User: The target is a bacterial SiaC family regulatory phosphoprotein domain-containing protein: MENLVFNDLTIEVGEPVSGKIRLDWKGKSNDRQPRKILDPFFVTICDAAKEMQSAIEMHFEDLEYFNSSTITAIIQLIQDLRNKQVPLEIVYDQTMKWQKLSFDALKIFEKKQEGLLKISAIE

The starting nanobody, numbered sequentially like the target, is: EVQLVESGGGVVQPGGSLRLSCAASGFTGNVIMDYWYRQAAGIERELIAAISDDGITNYVDSVKGRFTISRDNSENTMYLQMNSLRAEDTGLYYCARFEIYEDASDPEDRAEISWGQGTLVTVSS

In silico complex, binder last:
Amino acid sequence: MENLVFNDLTIEVGEPVSGKIRLDWKGKSNDRQPRKILDPFFVTICDAAKEMQSAIEMHFEDLEYFNSSTITAIIQLIQDLRNKQVPLEIVYDQTMKWQKLSFDALKIFEKKQEGLLKISAIE
Amino acid sequence: EVQLVESGGGVVQPGGSLRLSCAASGFTGNVIMDYWYRQAAGIERELIAAISDDGITNYVDSVKGRFTISRDNSENTMYLQMNSLRAEDTGLYYCARFEIYEDASDPEDRAEISWGQGTLVTVSS
Repeated sequence: MENLVFNDLTIEVGEPVSGKIRLDWKGKSNDRQPRKILDPFFVTICDAAKEMQSAIEMHFEDLEYFNSSTITAIIQLIQDLRNKQVPLEIVYDQTMKWQKLSFDALKIFEKKQEGLLKISAIE
Repeated sequence: EVQLVESGGGVVQPGGSLRLSCAASGFTGNVIMDYWYRQAAGIERELIAAISDDGITNYVDSVKGRFTISRDNSENTMYLQMNSLRAEDTGLYYCARFEIYEDASDPEDRAEISWGQGTLVTVSS
């Protein structure tokens, strides 16, 4: 699986480790219509996760910035992966105020009994 | 100065209904999510409902099917319709708004959450 590189945004696809496909978001996501780029990329990642019976683990601690269109795209991705029964883990840096506010805001989508979404802070 | 002002709280009997309103003013960023939280006496504030800027809603299981979050952009007001109220729904209800300010130069100023003062809902016989 290839990395996503688009303008100032990079999503690095890590080598698969038992049961997880690791994605590291880096740089800046500032496109007004990010889904045009993100949707095809995540179709590929979701298909690989299903084939490997793996979770997707997204890391944001190295991301410098995302705009409102990007967080809206992430909300839709959360719903799409839930509908497809693909487990998603999100990891963010709570010492960065914008990350803490953004990702704490998404915790409403965690449904503990489903076990399909986990949002975890690091320091 | 941004403001969120809740109204519509009151005393109702079990099985009753209330509609809470949250009027927003002074906001200049991009709204990402609007929320309702509640806080019963002696416990931490609980997020119960959310609506995204494009209308995606979600609810905690304890209110799903009974509560509905909505937003009227023309009046800059969000609502919580509460039906089939129960004694455990008693508490102080807060609205909150998460925004991103895309033109802020310091990353620490690009994301903000604002809170209302709360409106009291009491469900009792």

Expert: All structures and binding outcomes here come from computation, not from measurement.

User: What happens with A50->E/R110->V in the nanobody?

Expert: A50 in CDR2 rests against target I108, and R110 in CDR3 against target Y65. The variant is predicted to bind far worse, so the starting design remains the parent. No reliable pose emerges. A charge beside a hydrophobic helix residue may be costly, but the two edits cannot be judged separately.

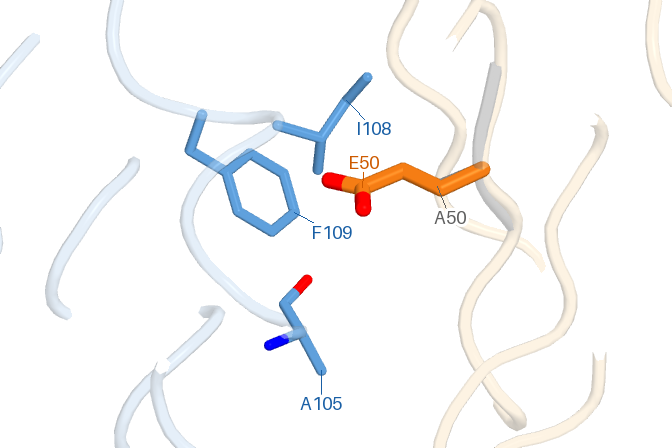
A50->E is laid onto the parent's pose, with the old side chain gray, the new one orange, and target A105, I108 and F109 blue. Dashes in these pictures mark polar contacts in a single prediction; a bond that most other predictions lack is treated as absent in the text.

User: What about E102->R/E112->H?

Expert: In CDR3, E102 touches target N67 and hydrogen-bonds to the backbone and side chain of target S68, while E112 forms a salt bridge with target K97. The pair brings a large predicted loss. Its placement is uncertain, but removing both carboxylates probably sacrifices those polar links.

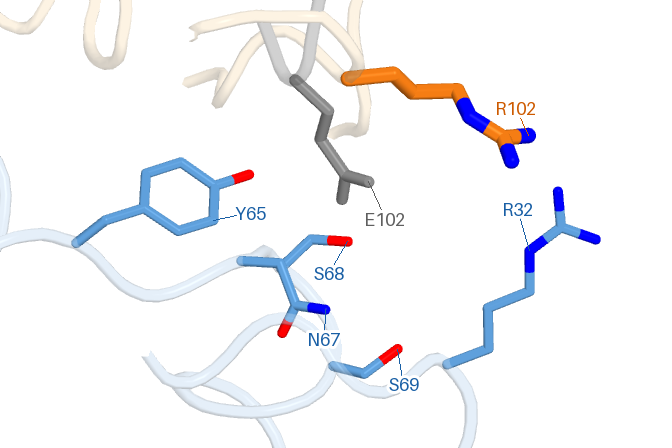
E102->R is shown with target R32, Y65, N67, S68 and S69.

User: And I32->L/E102->D?

Expert: I32 in CDR1 lies against target S68 and I71, and E102 holds the same serine. Predicted binding is about unchanged, and the parent stays. L32 also reaches target T72, while D102 keeps the glutamate's contacts, so touching more of the target brings no net benefit here.

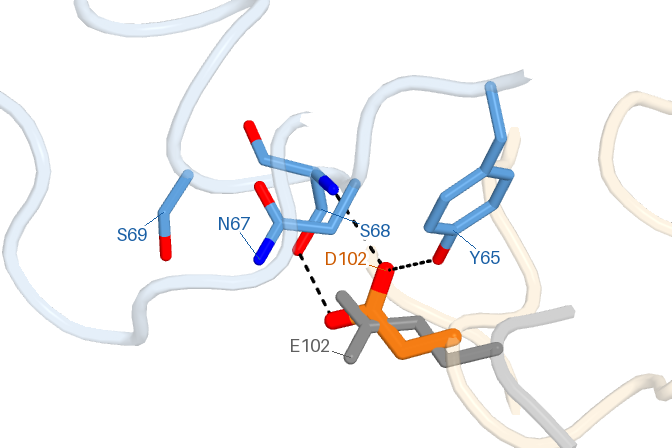
E102->D appears beside target Y65, N67, S68 and S69.

User: What does E102->D do alone?

Expert: It shortens the acid facing target N67 and S68 by one carbon. This variant far outperforms the parent in silico and replaces it. The contacts are the same and do not explain the gain, though a less flexible side chain may hold those hydrogen bonds more cheaply. By comparison, I32->L appears to cancel the benefit.

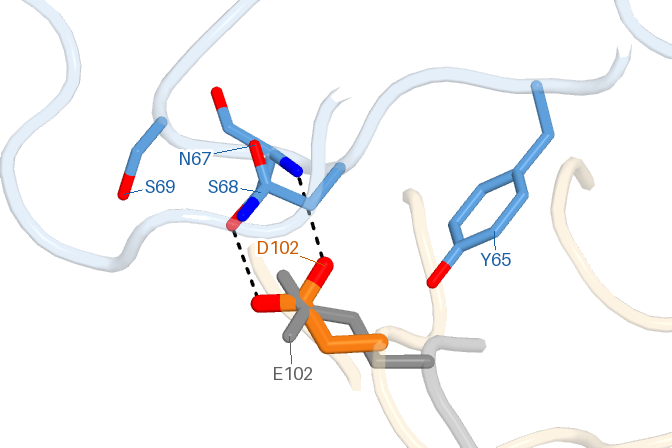
E102->D is drawn with target Y65, N67, S68 and S69.

User: How does D102->Q compare?

Expert: The aspartate bonded to target S68 becomes a longer, neutral amide, which is predicted to weaken binding greatly. There is no dependable pose to inspect. Target S68 begins a helix, where exposed backbone NH groups generally welcome a negative charge, so losing that charge may matter.

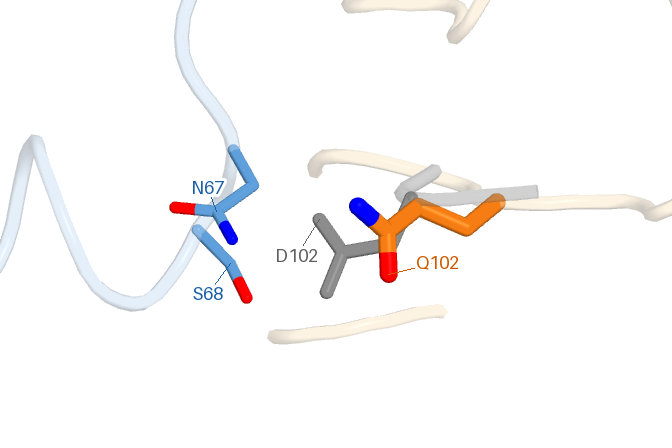
D102->Q is overlaid on the parent's pose near target N67 and S68.

User: What about T57->Y/D102->T?

Expert: T57 in CDR2 has no lasting target contact, whereas D102 hydrogen-bonds to target S68. The variant underperforms heavily in silico and cannot be placed with confidence. Threonine may be a poor substitute for the carboxylate, although the bulky tyrosine could contribute.

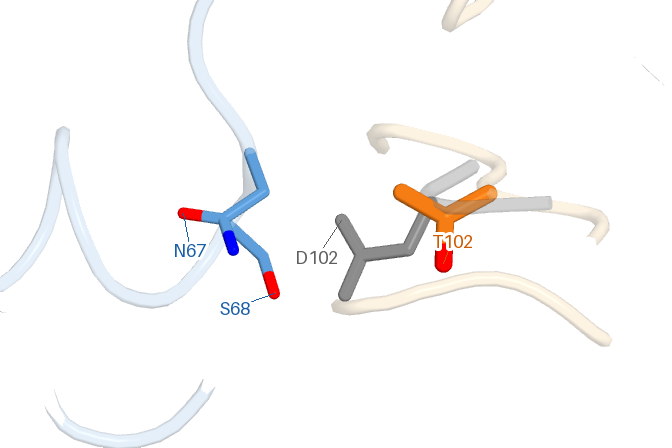
D102->T is laid onto the parent's pose beside target N67 and S68.

User: And N58->S/A111->P?

Expert: N58 in CDR2 touches target I108 and F109, and A111 in CDR3 touches target W98 and L101. The result is a predicted gain, making this the parent. Both new residues keep those partners, and S58 hydrogen-bonds to target K111 and the backbone of target I108.

Elsewhere, binder P107 meets target Y65 and binder E108 bonds to the backbone of target W98. Binder K64 no longer sits near the like charge of target K111, though binder E112 loses its salt bridge. Serine's bonds or a loop stiffened by proline could be responsible, but neither edit is isolated.

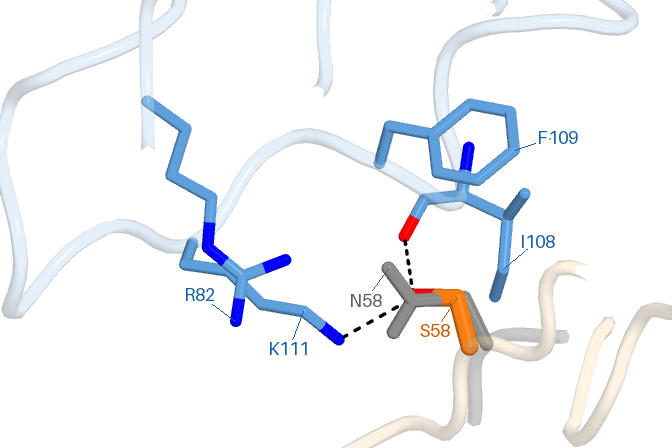
N58->S is shown with target R82, I108, F109 and K111.

User: What comes of Y35->N/E108->Q?

Expert: Y35 in CDR1 contacts target A105 and hydrogen-bonds to its backbone. E108 in CDR3 does likewise with target K97 and W98. Binding is predicted to be much worse, with no trustworthy pose. Asparagine may lack tyrosine's reach, and glutamine may hold the backbone less well than an acid.

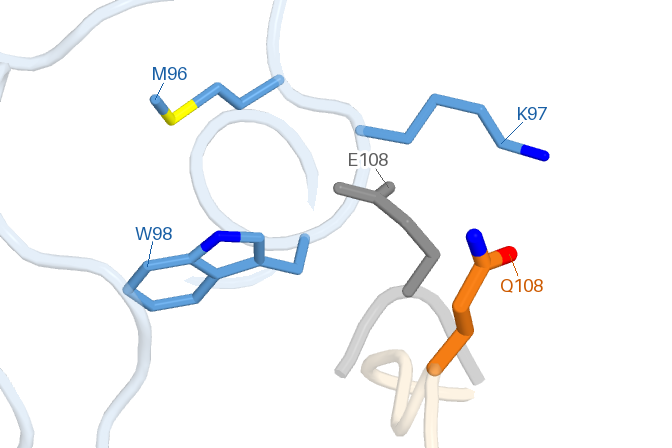
E108->Q is overlaid on the parent's pose near target M96, K97 and W98.

User: How about D53->I/R110->A?

Expert: D53 in CDR2 makes no consistent contact, and R110 leans on target Y65. This variant is predicted to bind better and becomes the parent. I53 only grazes target T72, and A110 scarcely reaches target Y65, so the contacts offer little explanation. Shedding charges at the rim might make it easier to displace water there.

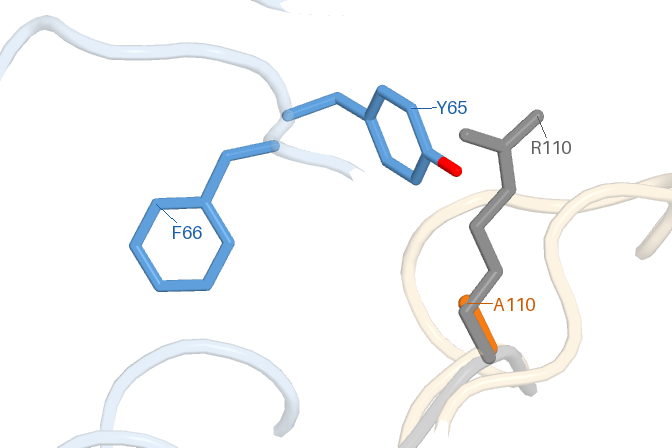
R110->A appears beside target Y65 and F66.

User: And I32->N/D102->Q?

Expert: I32 covers target S68 and I71, while D102 hydrogen-bonds to that serine. A large predicted loss follows, and the pose is unresolved. D102->Q is already damaging alone in an earlier parent, so any added cost of a polar residue beside target I71 is unclear.

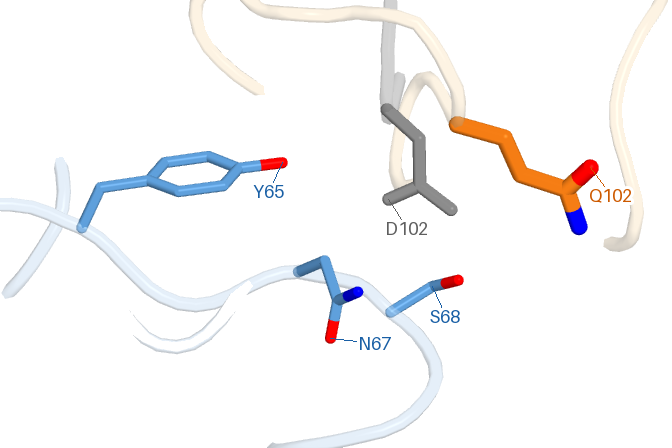
D102->Q is laid onto the parent's pose with target Y65, N67 and S68.

User: What does S52->M/P111->Y do?

Expert: S52 in CDR2 just brushes target I75, and P111 sits against target W98 and L101. Together the edits are predicted to weaken binding sharply. M52 contacts target I75 and F109. Y111 leaves target L101 and lies against Y65, F66 and W98, bonding to the F66 backbone. Meanwhile, binder Y35 loses its hydrogen bond to target A105, and binder F98 its contact there. The added bulk may disturb the central fit.

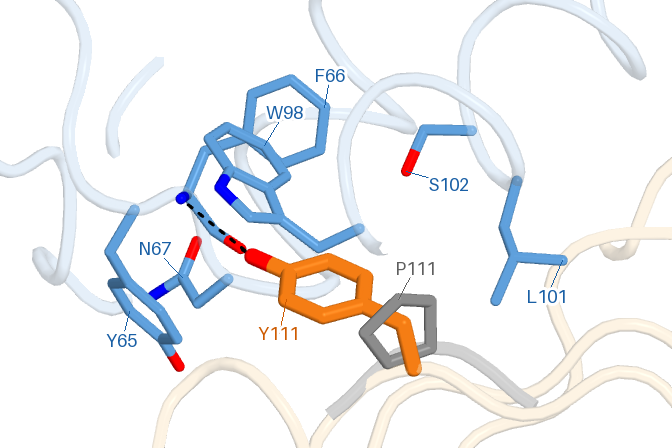
P111->Y is drawn among target Y65, F66, W98 and L101.

User: What about A50->W?

Expert: The small alanine against target I108 becomes a large aromatic residue. In silico, the variant underperforms by a wide margin. W50 reaches target I108, F109 and K112, but binder M33 leaves target I75, and binder Y35 and I56 lose packing against target A105 and Q76, respectively. Tryptophan probably acts as a wedge, gaining contacts at its neighbors' expense.

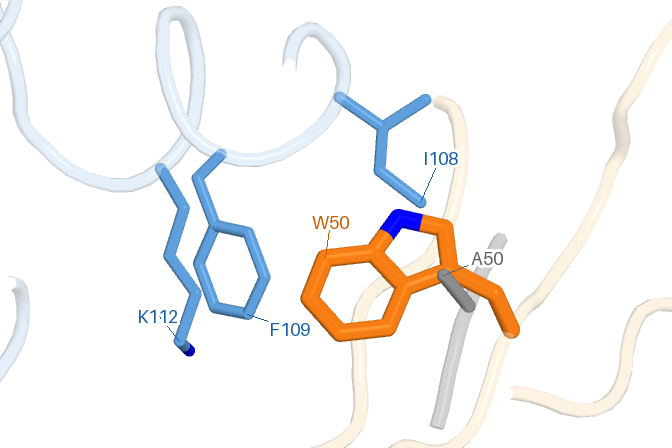
A50->W is shown with target I108, F109 and K112.

User: And Y59->F?

Expert: Y59 in CDR2 hydrogen-bonds through its backbone to target K111. The prediction is essentially level, so the parent is kept. F59 makes the same bond, suggesting that the tyrosine hydroxyl matters little.

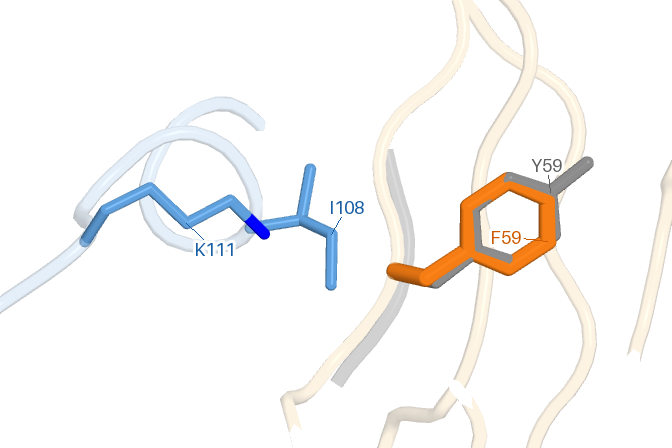
Y59->F appears near target I108 and K111.

User: How does S52->D fare?

Expert: S52 makes only glancing contact with target I75. With aspartate there, the nanobody is predicted to bind far worse. No convincing pose results, but a carboxylate beside this hydrophobic helix residue would plausibly lose water without gaining a partner.

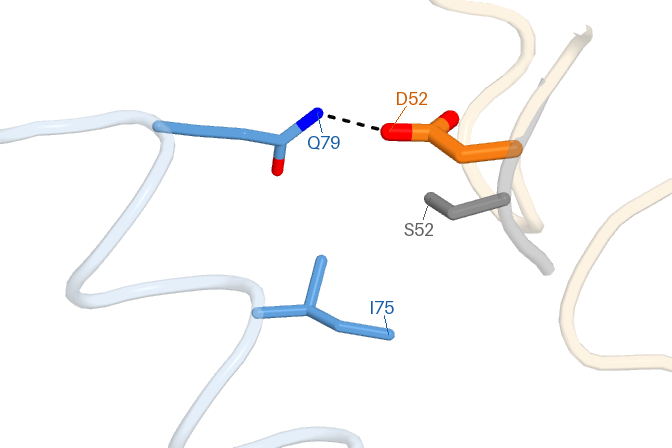
S52->D is drawn beside target I75 and Q79.

User: What about Y35->V/D102->N?

Expert: Y35 hydrogen-bonds to the backbone of target A105, and D102 to target S68. The predicted loss is large. The pose shifts, V35 touches target I108, N102 has no stable partner, and binder S58 and Y59 lose their bonds to target K111. Removing both polar anchors probably lets the nanobody slip.

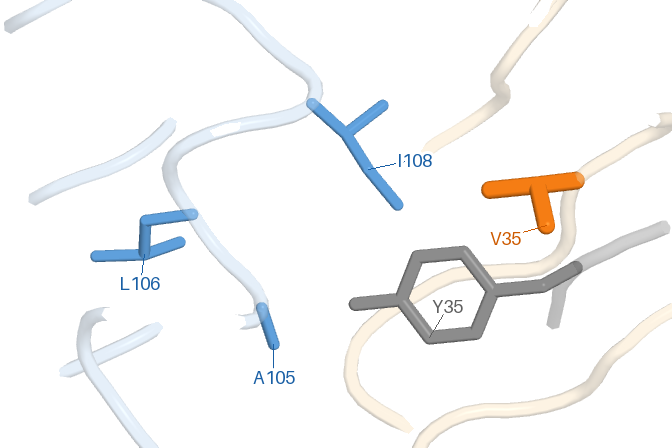
Y35->V is shown with target A105, L106 and I108.

User: And Y35->A/Y101->V?

Expert: Y35 holds target A105, while Y101 in CDR3 lightly touches target Y65. This variant underperforms the parent in silico. Neither new residue keeps a steady contact. Binder M33 trades target I75 for A105, and binder F98 loses target L101. The gap left by Y35 may rearrange its neighbors, though Y101->V could share responsibility.

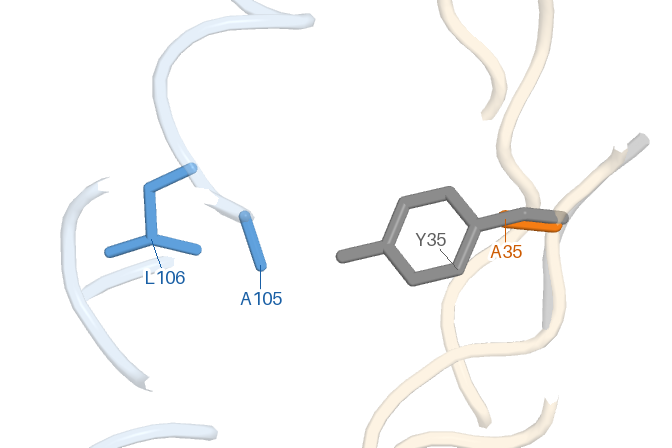
Y35->A appears beside target A105 and L106.

User: What happens with D109->E?

Expert: D109 in CDR3 forms a salt bridge with target K97. Predicted binding hardly changes, and the parent stands. E109 has no persistent contact, while binder D102 gains packing against target S68. The bridge may be dispensable, or its loss may be offset.

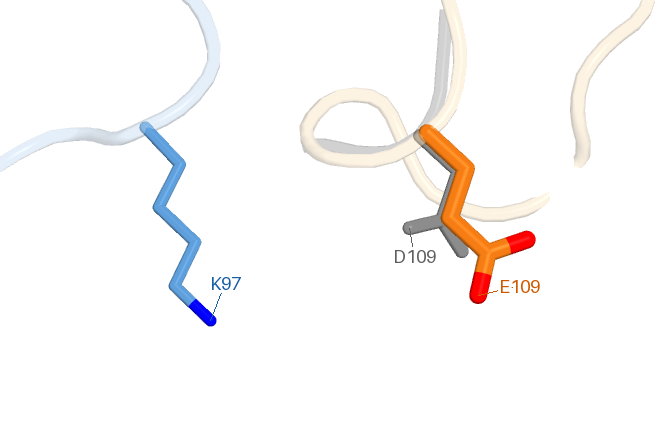
D109->E is drawn with target K97.

User: Which design ranks highest overall?

Expert: The variant carrying D53->I/N58->S/E102->D/R110->A/A111->P, which is predicted to bind far better than the start: EVQLVESGGGVVQPGGSLRLSCAASGFTGNVIMDYWYRQAAGIERELIAAISIDGITSYVDSVKGRFTISRDNSENTMYLQMNSLRAEDTGLYYCARFEIYDDASDPEDAPEISWGQGTLVTVSS

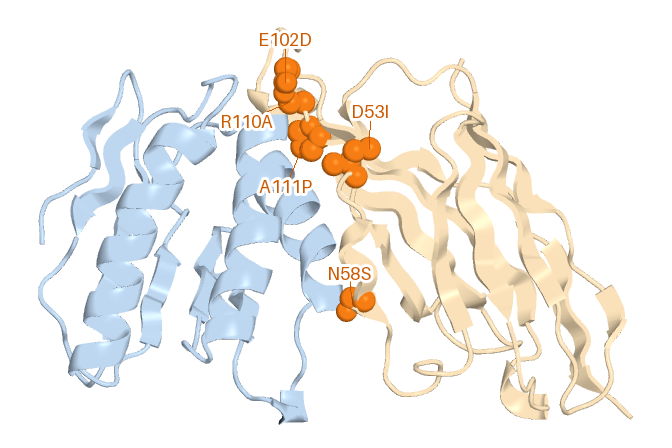
The whole final complex shows the target in pale blue and the binder in pale orange, with side chains that differ from the start as orange spheres.

User: What does this target want from a binder?

Expert: The predictions favor a short acid at binder position 102, facing target S68, and apparently a tyrosine at 35 that reaches the backbone of target A105. Binder I32, M33, L47, A50, I56, F98 and I100 supply hydrophobic cover for the target's helices, while binder E108 holds the backbone of target K97 and W98. Most of those roles rest on modelled contacts alone. Binder S58 with P111, and I53 with A110, are favored as pairs.

On the binder, the predictions argue against tryptophan at 50, an acid at 52, neutral or positive replacements at 102, and added bulk at 52 and 111 together. They tolerate conservative edits at 59 and 109, and they favor preserving the central fit over adding contacts with larger side chains.